The target was outer membrane protein 26 from Haemophilus influenzae.

Target sequence: EEKIAFINAGYIFQHHPDRQAVADKLDAEFKPVAEKLAASKKEVDDKIAAARKKVEAKVAALEKDAPRLRQADIQKRQQEINKLGAAEDAELQKLMQEQDKKVQEFQAQNEKRQAEERGKLLDSIQTATNNLAKAKGYTYVLDANSIVFAVEGKDITEEVLKSIPASEKAQEKK

Starting minibinder sequence: MSEEKKRRYLRIFRIMLKAGFALRQLRGIVRQIAPGLSPERRREVEEFMEGAEEAYDRADEFLNRLL

This is the structural model for those sequences.
């Protein structure tokens, strides 16, 4: 004998009693890492600015001296300035690549942690659905988003949502 | 060599120097994003970068002959 129910799993997830606590946990977990990453970026940006300023100062000095210089002397100083810029280039490129790698690693870890916590919330919904279905004698519980048409079956979305136990932190005051 | 010619030459040199900084920065960005691109898009971006770098080199050579 078949007894069918259906749920809107997306709705239950969006209203999950632990949803805000998980969001707050992830924010607290990644905020200090993001702040360190921003400080690291500032240090790289400052080094780039300092390198550019040093080269620009040498160009300004050449501009000041040029009226008293021969053509060959101007070209020699130009070549020295170009050499300084090239010597700085490899170091700046290395710093920028290292910063980009840190950003990529931060993004990957953030995505991994979000997927892990989402999985826990989905497991919670599955457990609550299973318990309610067993208690009420439903043989199948279907996802409403997978149903094209149904002439029978009870929507137990709110009942499942109400049955989800809040974690210890999410139970505080309420 | 007039002072005016020297000033024009050094103004161009300053512009080329800043362009070189920007071009090298762009190459670094391309190096970072290229692994995530399709083979066709990678080739397209690399052809663009090589063209820009060649044009910069030609302009720099021309500058060296202006003085």
């Amino acid at each position: 004998e078949e007894k069918i129910a259906f749920i809107n799993a997306g709705y239950i997830f969006q209203h999950h009693p632990d949803r805000q606590a998980v969001a707050d946990k992830l924010d607290a977990e990644f905020k200090p890492v993001a702040e360190k990453l921003a400080a690291s970026k500032k240090e790289v940006d400052d080094k780039i600015a300092a390198a550019r300023k040093k080269v620009e100062a040498k160009v300004a000095a050449l501009e000041k001296d040029a009226p008293r210089l021969r053509q060959a002397d101007i070209q020699k100083r130009q070549q020295e300035i170009n050499k300084l810029g090239a010597a700085e280039d490899a170091e700046l490129q290395k710093l920028m690549q290292e910063q980009d790698k840190k950003v990529q690693e931060f993004q990957a870890q953030n995505e991994k942690r979000q997927a892990e916590e989402r999985g826990k919330l989905l497991d919670s919904i599955q457990t609550a659905t299973n318990n309610l279905a067993k208690a009420k004698g439903y043989t199948y519980v279907l996802d409403a988003n997978s149903i094209v048409f149904a002439v029978e079956g009870k929507d137990i979305t709110e009942e499942v949502l109400k049955s989800i136990p809040a974690s210890e932190k999410a139970q505080e005051k309420k | 060599m007039s002072e005016e010619k020297k000033r024009r030459y050094l103004r161009i040199f300053r512009i080329m120097l800043k362009a070189g900084f920007a071009l090298r920065q762009l190459r670094g960005i391309v190096r970072q994003i290229a692994p995530g691109l399709s083979p066709e898009r990678r080739r397209e971006v690399e052809e663009f970068m090589e063209g820009a770098e060649e044009a910069y080199d030609r302009a720099d050579e021309f500058l060296n002959r202006l003085l």

All structures and outcomes here were predicted by computation rather than measured, and real binding may differ.

Bearing the mutations Glu3 to Trp and Leu17 to Tyr, the binder was predicted to bind far less strongly than the starting design. In its first helix, Glu3 had rested against target Pro67 and Leu17 against target Val55. With both enlarged, no reliable complex emerged. Crowding may have been responsible, but neither mutation could be singled out.

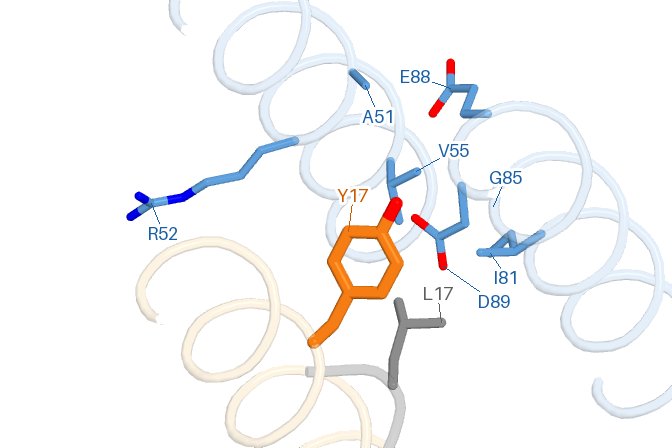
Leu17 to Tyr near target Arg52, Val55 and Ile81, with the old side chain gray, the new one orange and target residues blue. Throughout, dashed lines are the polar contacts of just the one model drawn; the description keeps to bonds found in a majority of the models.

For Arg24 to Ile, the computed consequence was that binding worsened. Arg24, in the first helix, had lain against target Asp89 and formed a salt bridge with it. Isoleucine offered no charge to pair with that acid, which probably explained why the binder's placement became uncertain.

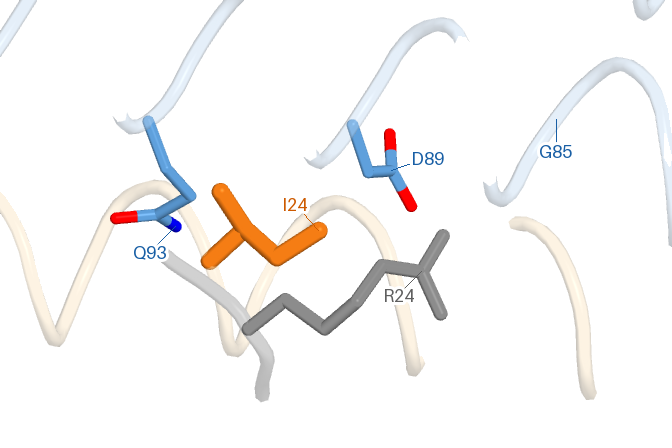
Arg24 to Ile beside target Gly85, Asp89 and Gln93.

Where Phe13 to Ser, Arg14 to Asp and Leu63 to Gln were made together, predicted affinity fell steeply. Phe13 had packed against target Gln78, Ile81 and Asn82, while Arg14 had touched target Val59 and paired with Glu63. Leu63, in the binder's second helix, had made no lasting target contact. The variant could not be placed reliably, plausibly because it both removed an aromatic surface and set one acid opposite another.

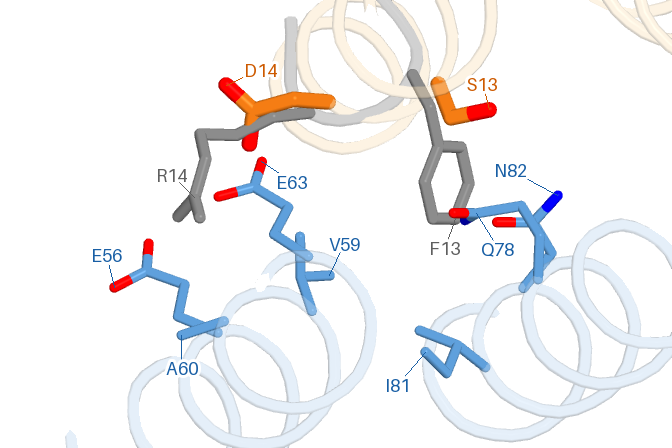
Phe13 to Ser and Arg14 to Asp among target Val59, Glu63, Gln78 and Ile81.

Leu10 to Phe left the binder's modelled hold on the target far tighter. In the first helix, leucine had contacted target Leu62 and Glu63; the ring kept both and reached Ala66, suggesting that a larger nonpolar group filled this patch better. Nearby, binder Phe13 gained target Val59 and binder Arg14 gained target Glu56. Binder Lys6 moved onto target Pro67, giving up Ile74 and its hydrogen bonds to the target backbone. This variant became the incumbent, the design on which further mutations were made.

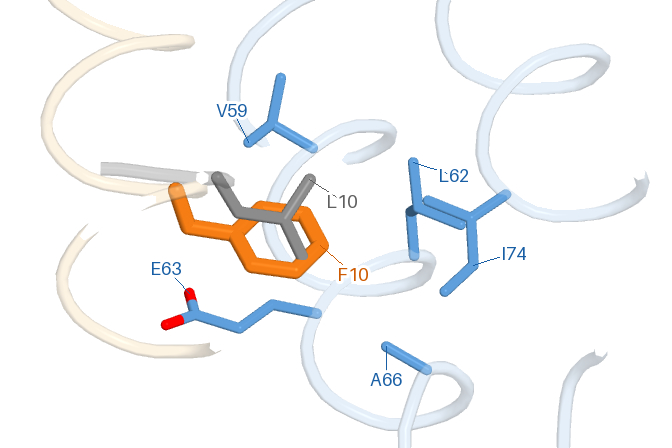
Leu10 to Phe beside target Leu62, Glu63 and Ala66.

The predicted affinity of the variant with Phe13 to Leu and Gln25 to Met came out far behind the incumbent's. Phe13 had spanned target Val59, Gln78 and Ile81, whereas Leu13 met target Val103 in a different binding arrangement. Gln25 had grazed target Gln93 and Met96, and Met25 found no consistent partner. The ring may have been needed to locate the helix, although its loss was not tested alone.

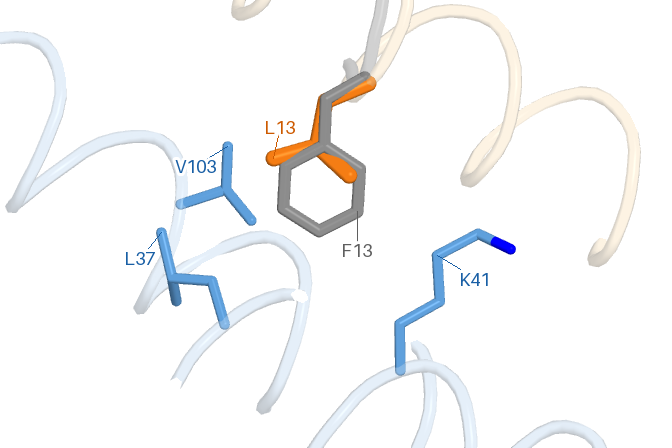
Phe13 to Leu near target Leu37, Lys41 and Val103, with the old binder overlaid on the new pose.

With Gln25 to Phe as the change, the expected effect was a looser hold. The ring settled against target Met96, which glutamine had only brushed. Elsewhere, however, binder Lys6 lost target Pro67, and binder Asn64 lost a backbone hydrogen bond to target Gln75. The local gain seemed not to repay those distant losses.

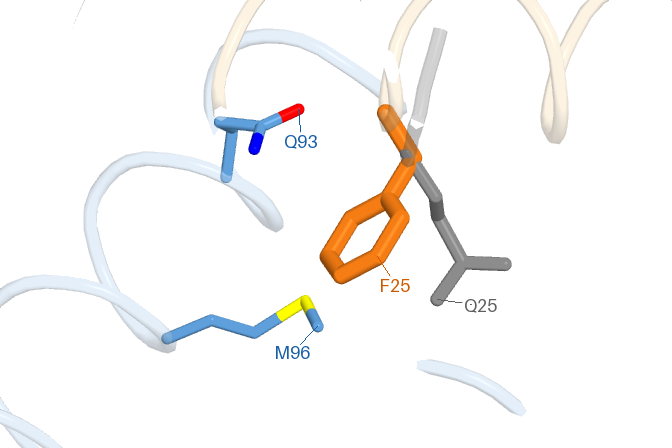
Gln25 to Phe beside target Gln93 and Met96.

Bearing Tyr9 to Thr and Gly20 to Lys, the binder was expected to bind much less strongly. Tyr9 had leaned on target Ile74 and hydrogen-bonded to Gln78, while Gly20 had sat just within reach of target Asp89. No convincing complex formed. Threonine was perhaps too short to replace tyrosine, and lysine may have lacked room despite the nearby acid.

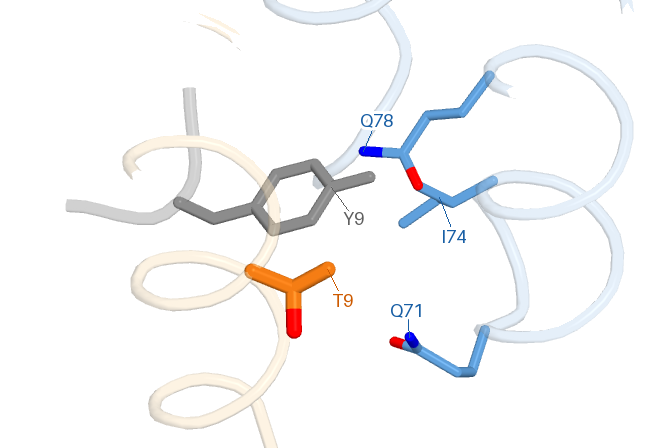
Tyr9 to Thr near target Gln71, Ile74 and Gln78.

For Tyr9 to His, Phe13 to Val and Gln25 to Leu, the predicted consequence was much worse binding. The variant had no dependable position on the target. Binder Gln25 had contributed little contact, so the likelier cause was shrinking Tyr9 and Phe13, which together had covered target Val59, Ile74, Gln78 and Ile81.

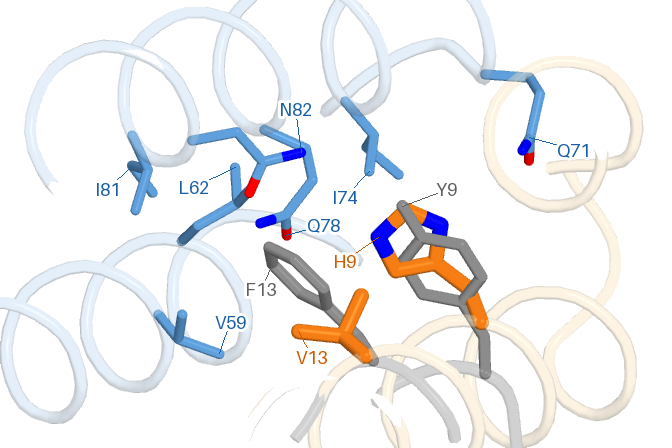
Phe13 to Val and Tyr9 to His among target Val59, Ile74, Gln78 and Ile81.

Where Phe10 to Arg was made, computed affinity dropped sharply. Phenylalanine had fitted against target Leu62, Glu63 and Ala66, but arginine gave no trustworthy arrangement. Although target Glu63 offered an opposite charge, this patch apparently called for nonpolar packing, consistent with phenylalanine outperforming leucine.

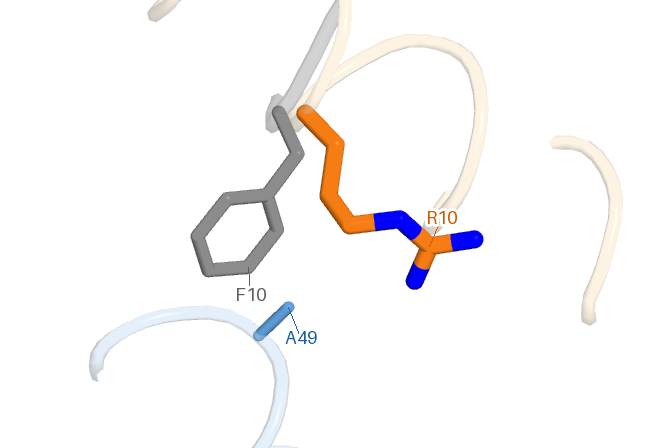
Phe10 to Arg near target Ala49, with the old binder overlaid on the new pose.

Tyr9 to Val with Gly28 to Leu left the predicted hold far looser than the incumbent's. Leu28, further along the first helix, gained packing against target Gln93 and Met96. Val9, however, only skimmed target Gln78, without tyrosine's hydrogen bond or its contact with target Ile74, and binder Leu17 lost target Val55 and Ile81. As in the earlier replacements of Tyr9, an accompanying mutation obscured its share of the loss.

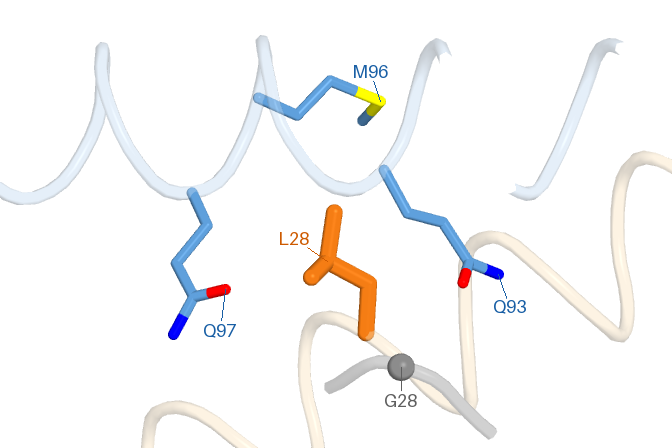
Gly28 to Leu beside target Gln93, Met96 and Gln97.

The modelled affinity of the variant with Lys6 to Phe and Phe10 to Leu came out behind. The binder moved to another site: position 6 left target Pro67 for a patch including Phe30 and Phe106, and Leu10 lay against target Val103, Phe106 and Gln107. Undoing the favorable ring at position 10 probably weakened the original arrangement, while the new ring may have encouraged the alternative.

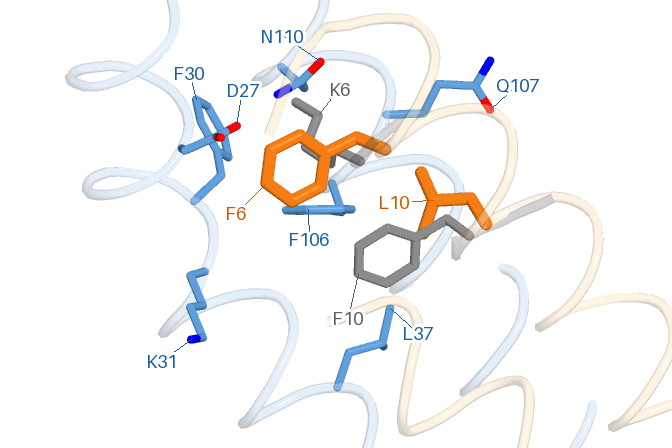
Lys6 to Phe and Phe10 to Leu near target Phe30, Phe106 and Gln107, with the old binder overlaid on the new pose.

The mutations were Leu17 to His, Phe21 to Tyr and Gln25 to Ile; the predicted effect was a much looser hold. Leu17 had contacted target Val55, Ile81 and Asn82, Phe21 had lain against target Arg52 and Asp89, and Gln25 had been marginal. No credible complex remained. Putting polar histidine beside nonpolar target side chains was one possible cause, inseparable here from the others.

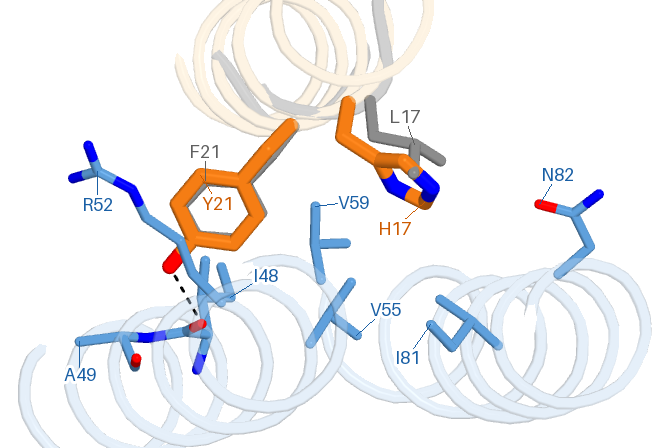
Phe21 to Tyr and Leu17 to His near target Arg52, Val55 and Ile81, with the old binder overlaid on the new pose.

Bearing Phe21 to Ser and Asp57 to Arg, the binder was predicted to bind more strongly. Phe21 had pressed a hydrophobic ring against charged target Arg52 and Asp89. Serine instead hydrogen-bonded to that aspartate, arguably a better match for polar surroundings, although binder Leu17 lost target Val55. Position 57, in the second helix, had no persistent target contact before or after, but its charge reversal could have contributed indirectly. Both mutations passed into the new incumbent.

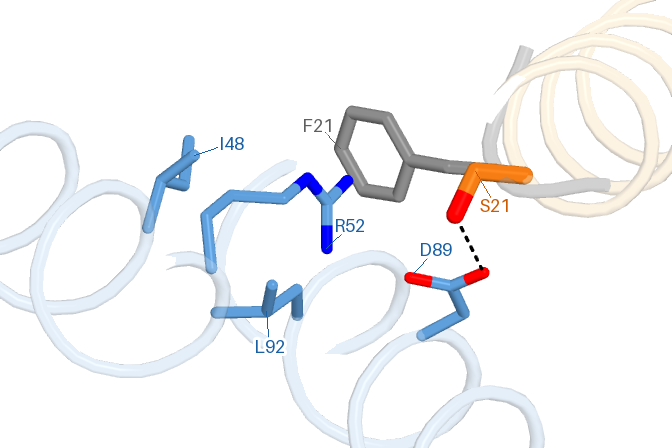
Phe21 to Ser among target Ile48, Arg52, Asp89 and Leu92.

For Arg7 to Lys, the computed consequence was that binding held about level. Neither side chain engaged the target steadily, and the positive charge was conserved. Binder Ser21 gained a hydrogen bond to target Arg52 and binder Gln32 met target Gln97, but these brought no clear benefit, and the incumbent stayed.

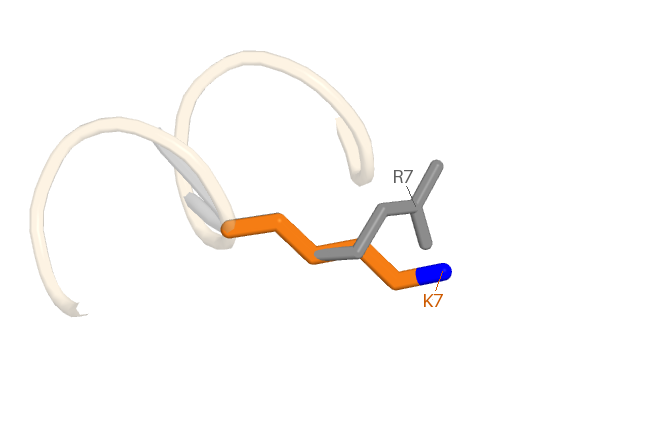
Arg7 to Lys, with no target residue near enough to be drawn.

Where Lys6 to Leu, Arg7 to Lys and Gln25 to Phe were combined, predicted affinity climbed slightly. In the incumbent, Lys6 had touched target Glu63 and hydrogen-bonded to its backbone; leucine instead rested on nonpolar target Ala66 and Pro67. Phe25 spread across target Asp89, Gln93 and Met96, and binder Ser21 gained a hydrogen bond to target Arg52, while Lys7 stayed out of the interface. Gln25 to Phe had been unfavorable earlier. Replacing bulky Phe21, one helical turn away, may since have made room for it, or the accompanying mutations may have offset its cost. All three were carried forward.

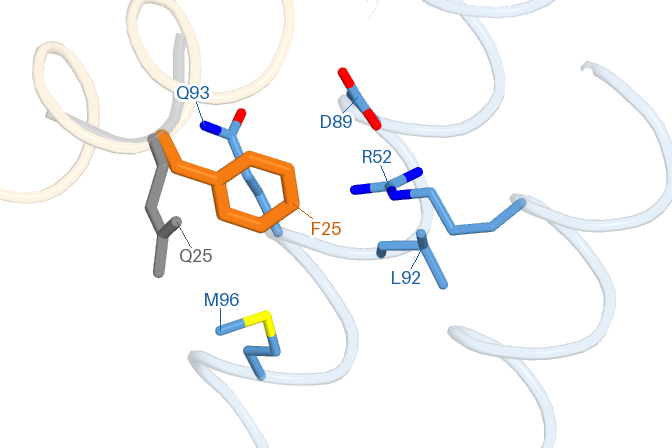
Gln25 to Phe among target Arg52, Asp89, Gln93 and Met96.

Arg14 to Tyr, Asp60 to Ser and Leu67 to Thr left the expected hold about as it was. Tyr14 kept target Val59 but gave up salt bridges to Glu56 and Glu63, and Ser60, in the second helix, lost faint contact with target Gln78 and Asn82. At the binder's tail, Thr67 lost target Ile74 but made hydrogen bonds to Gln71 and Gln75. Gains and losses may have cancelled, and the mutations were not kept.

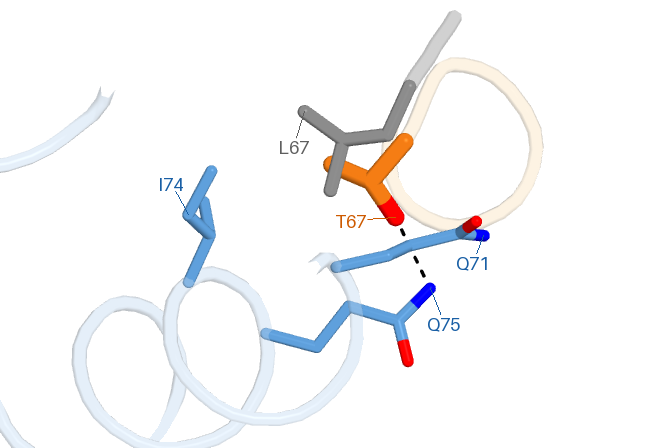
Leu67 to Thr beside target Gln71, Ile74 and Gln75.

The best design overall therefore carried Lys6 to Leu, Arg7 to Lys, Leu10 to Phe, Phe21 to Ser, Gln25 to Phe and Asp57 to Arg. It was predicted to bind far better than the start, with moderate confidence in the modelled interface.

Final sequence: MSEEKLKRYFRIFRIMLKAGSALRFLRGIVRQIAPGLSPERRREVEEFMEGAEEAYRRADEFLNRLL

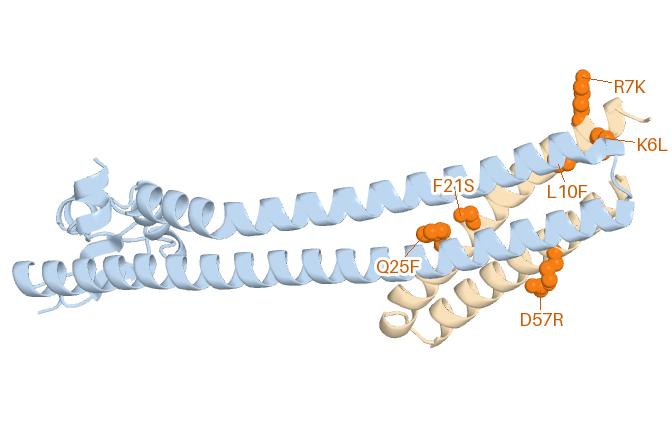
The whole final complex, with the target pale blue, the binder pale orange and side chains that differ from the start as orange spheres.

The predictions favored a binder whose first helix laid an aromatic and aliphatic face along the target's helices. The clearest preference was for phenylalanine at position 10, against target Leu62, Glu63 and Ala66. Binder Tyr9, Phe13 and Leu17 extended that face over target Val59, Ile74, Gln78 and Ile81, and every variant replacing any of them fared far worse, though always with other mutations present. Target Asp89 favored polar partners: arginine at binder position 24 and, less certainly, serine at 21. Binder Leu6 and Phe25 were supported only as part of a slightly better combination, while Arg14 and Leu67 could be exchanged in one combination without evident cost. The predictions argued against arginine at position 10, smaller side chains at 9 and 13, polar rings at 17, and giving up the salt bridge at 24.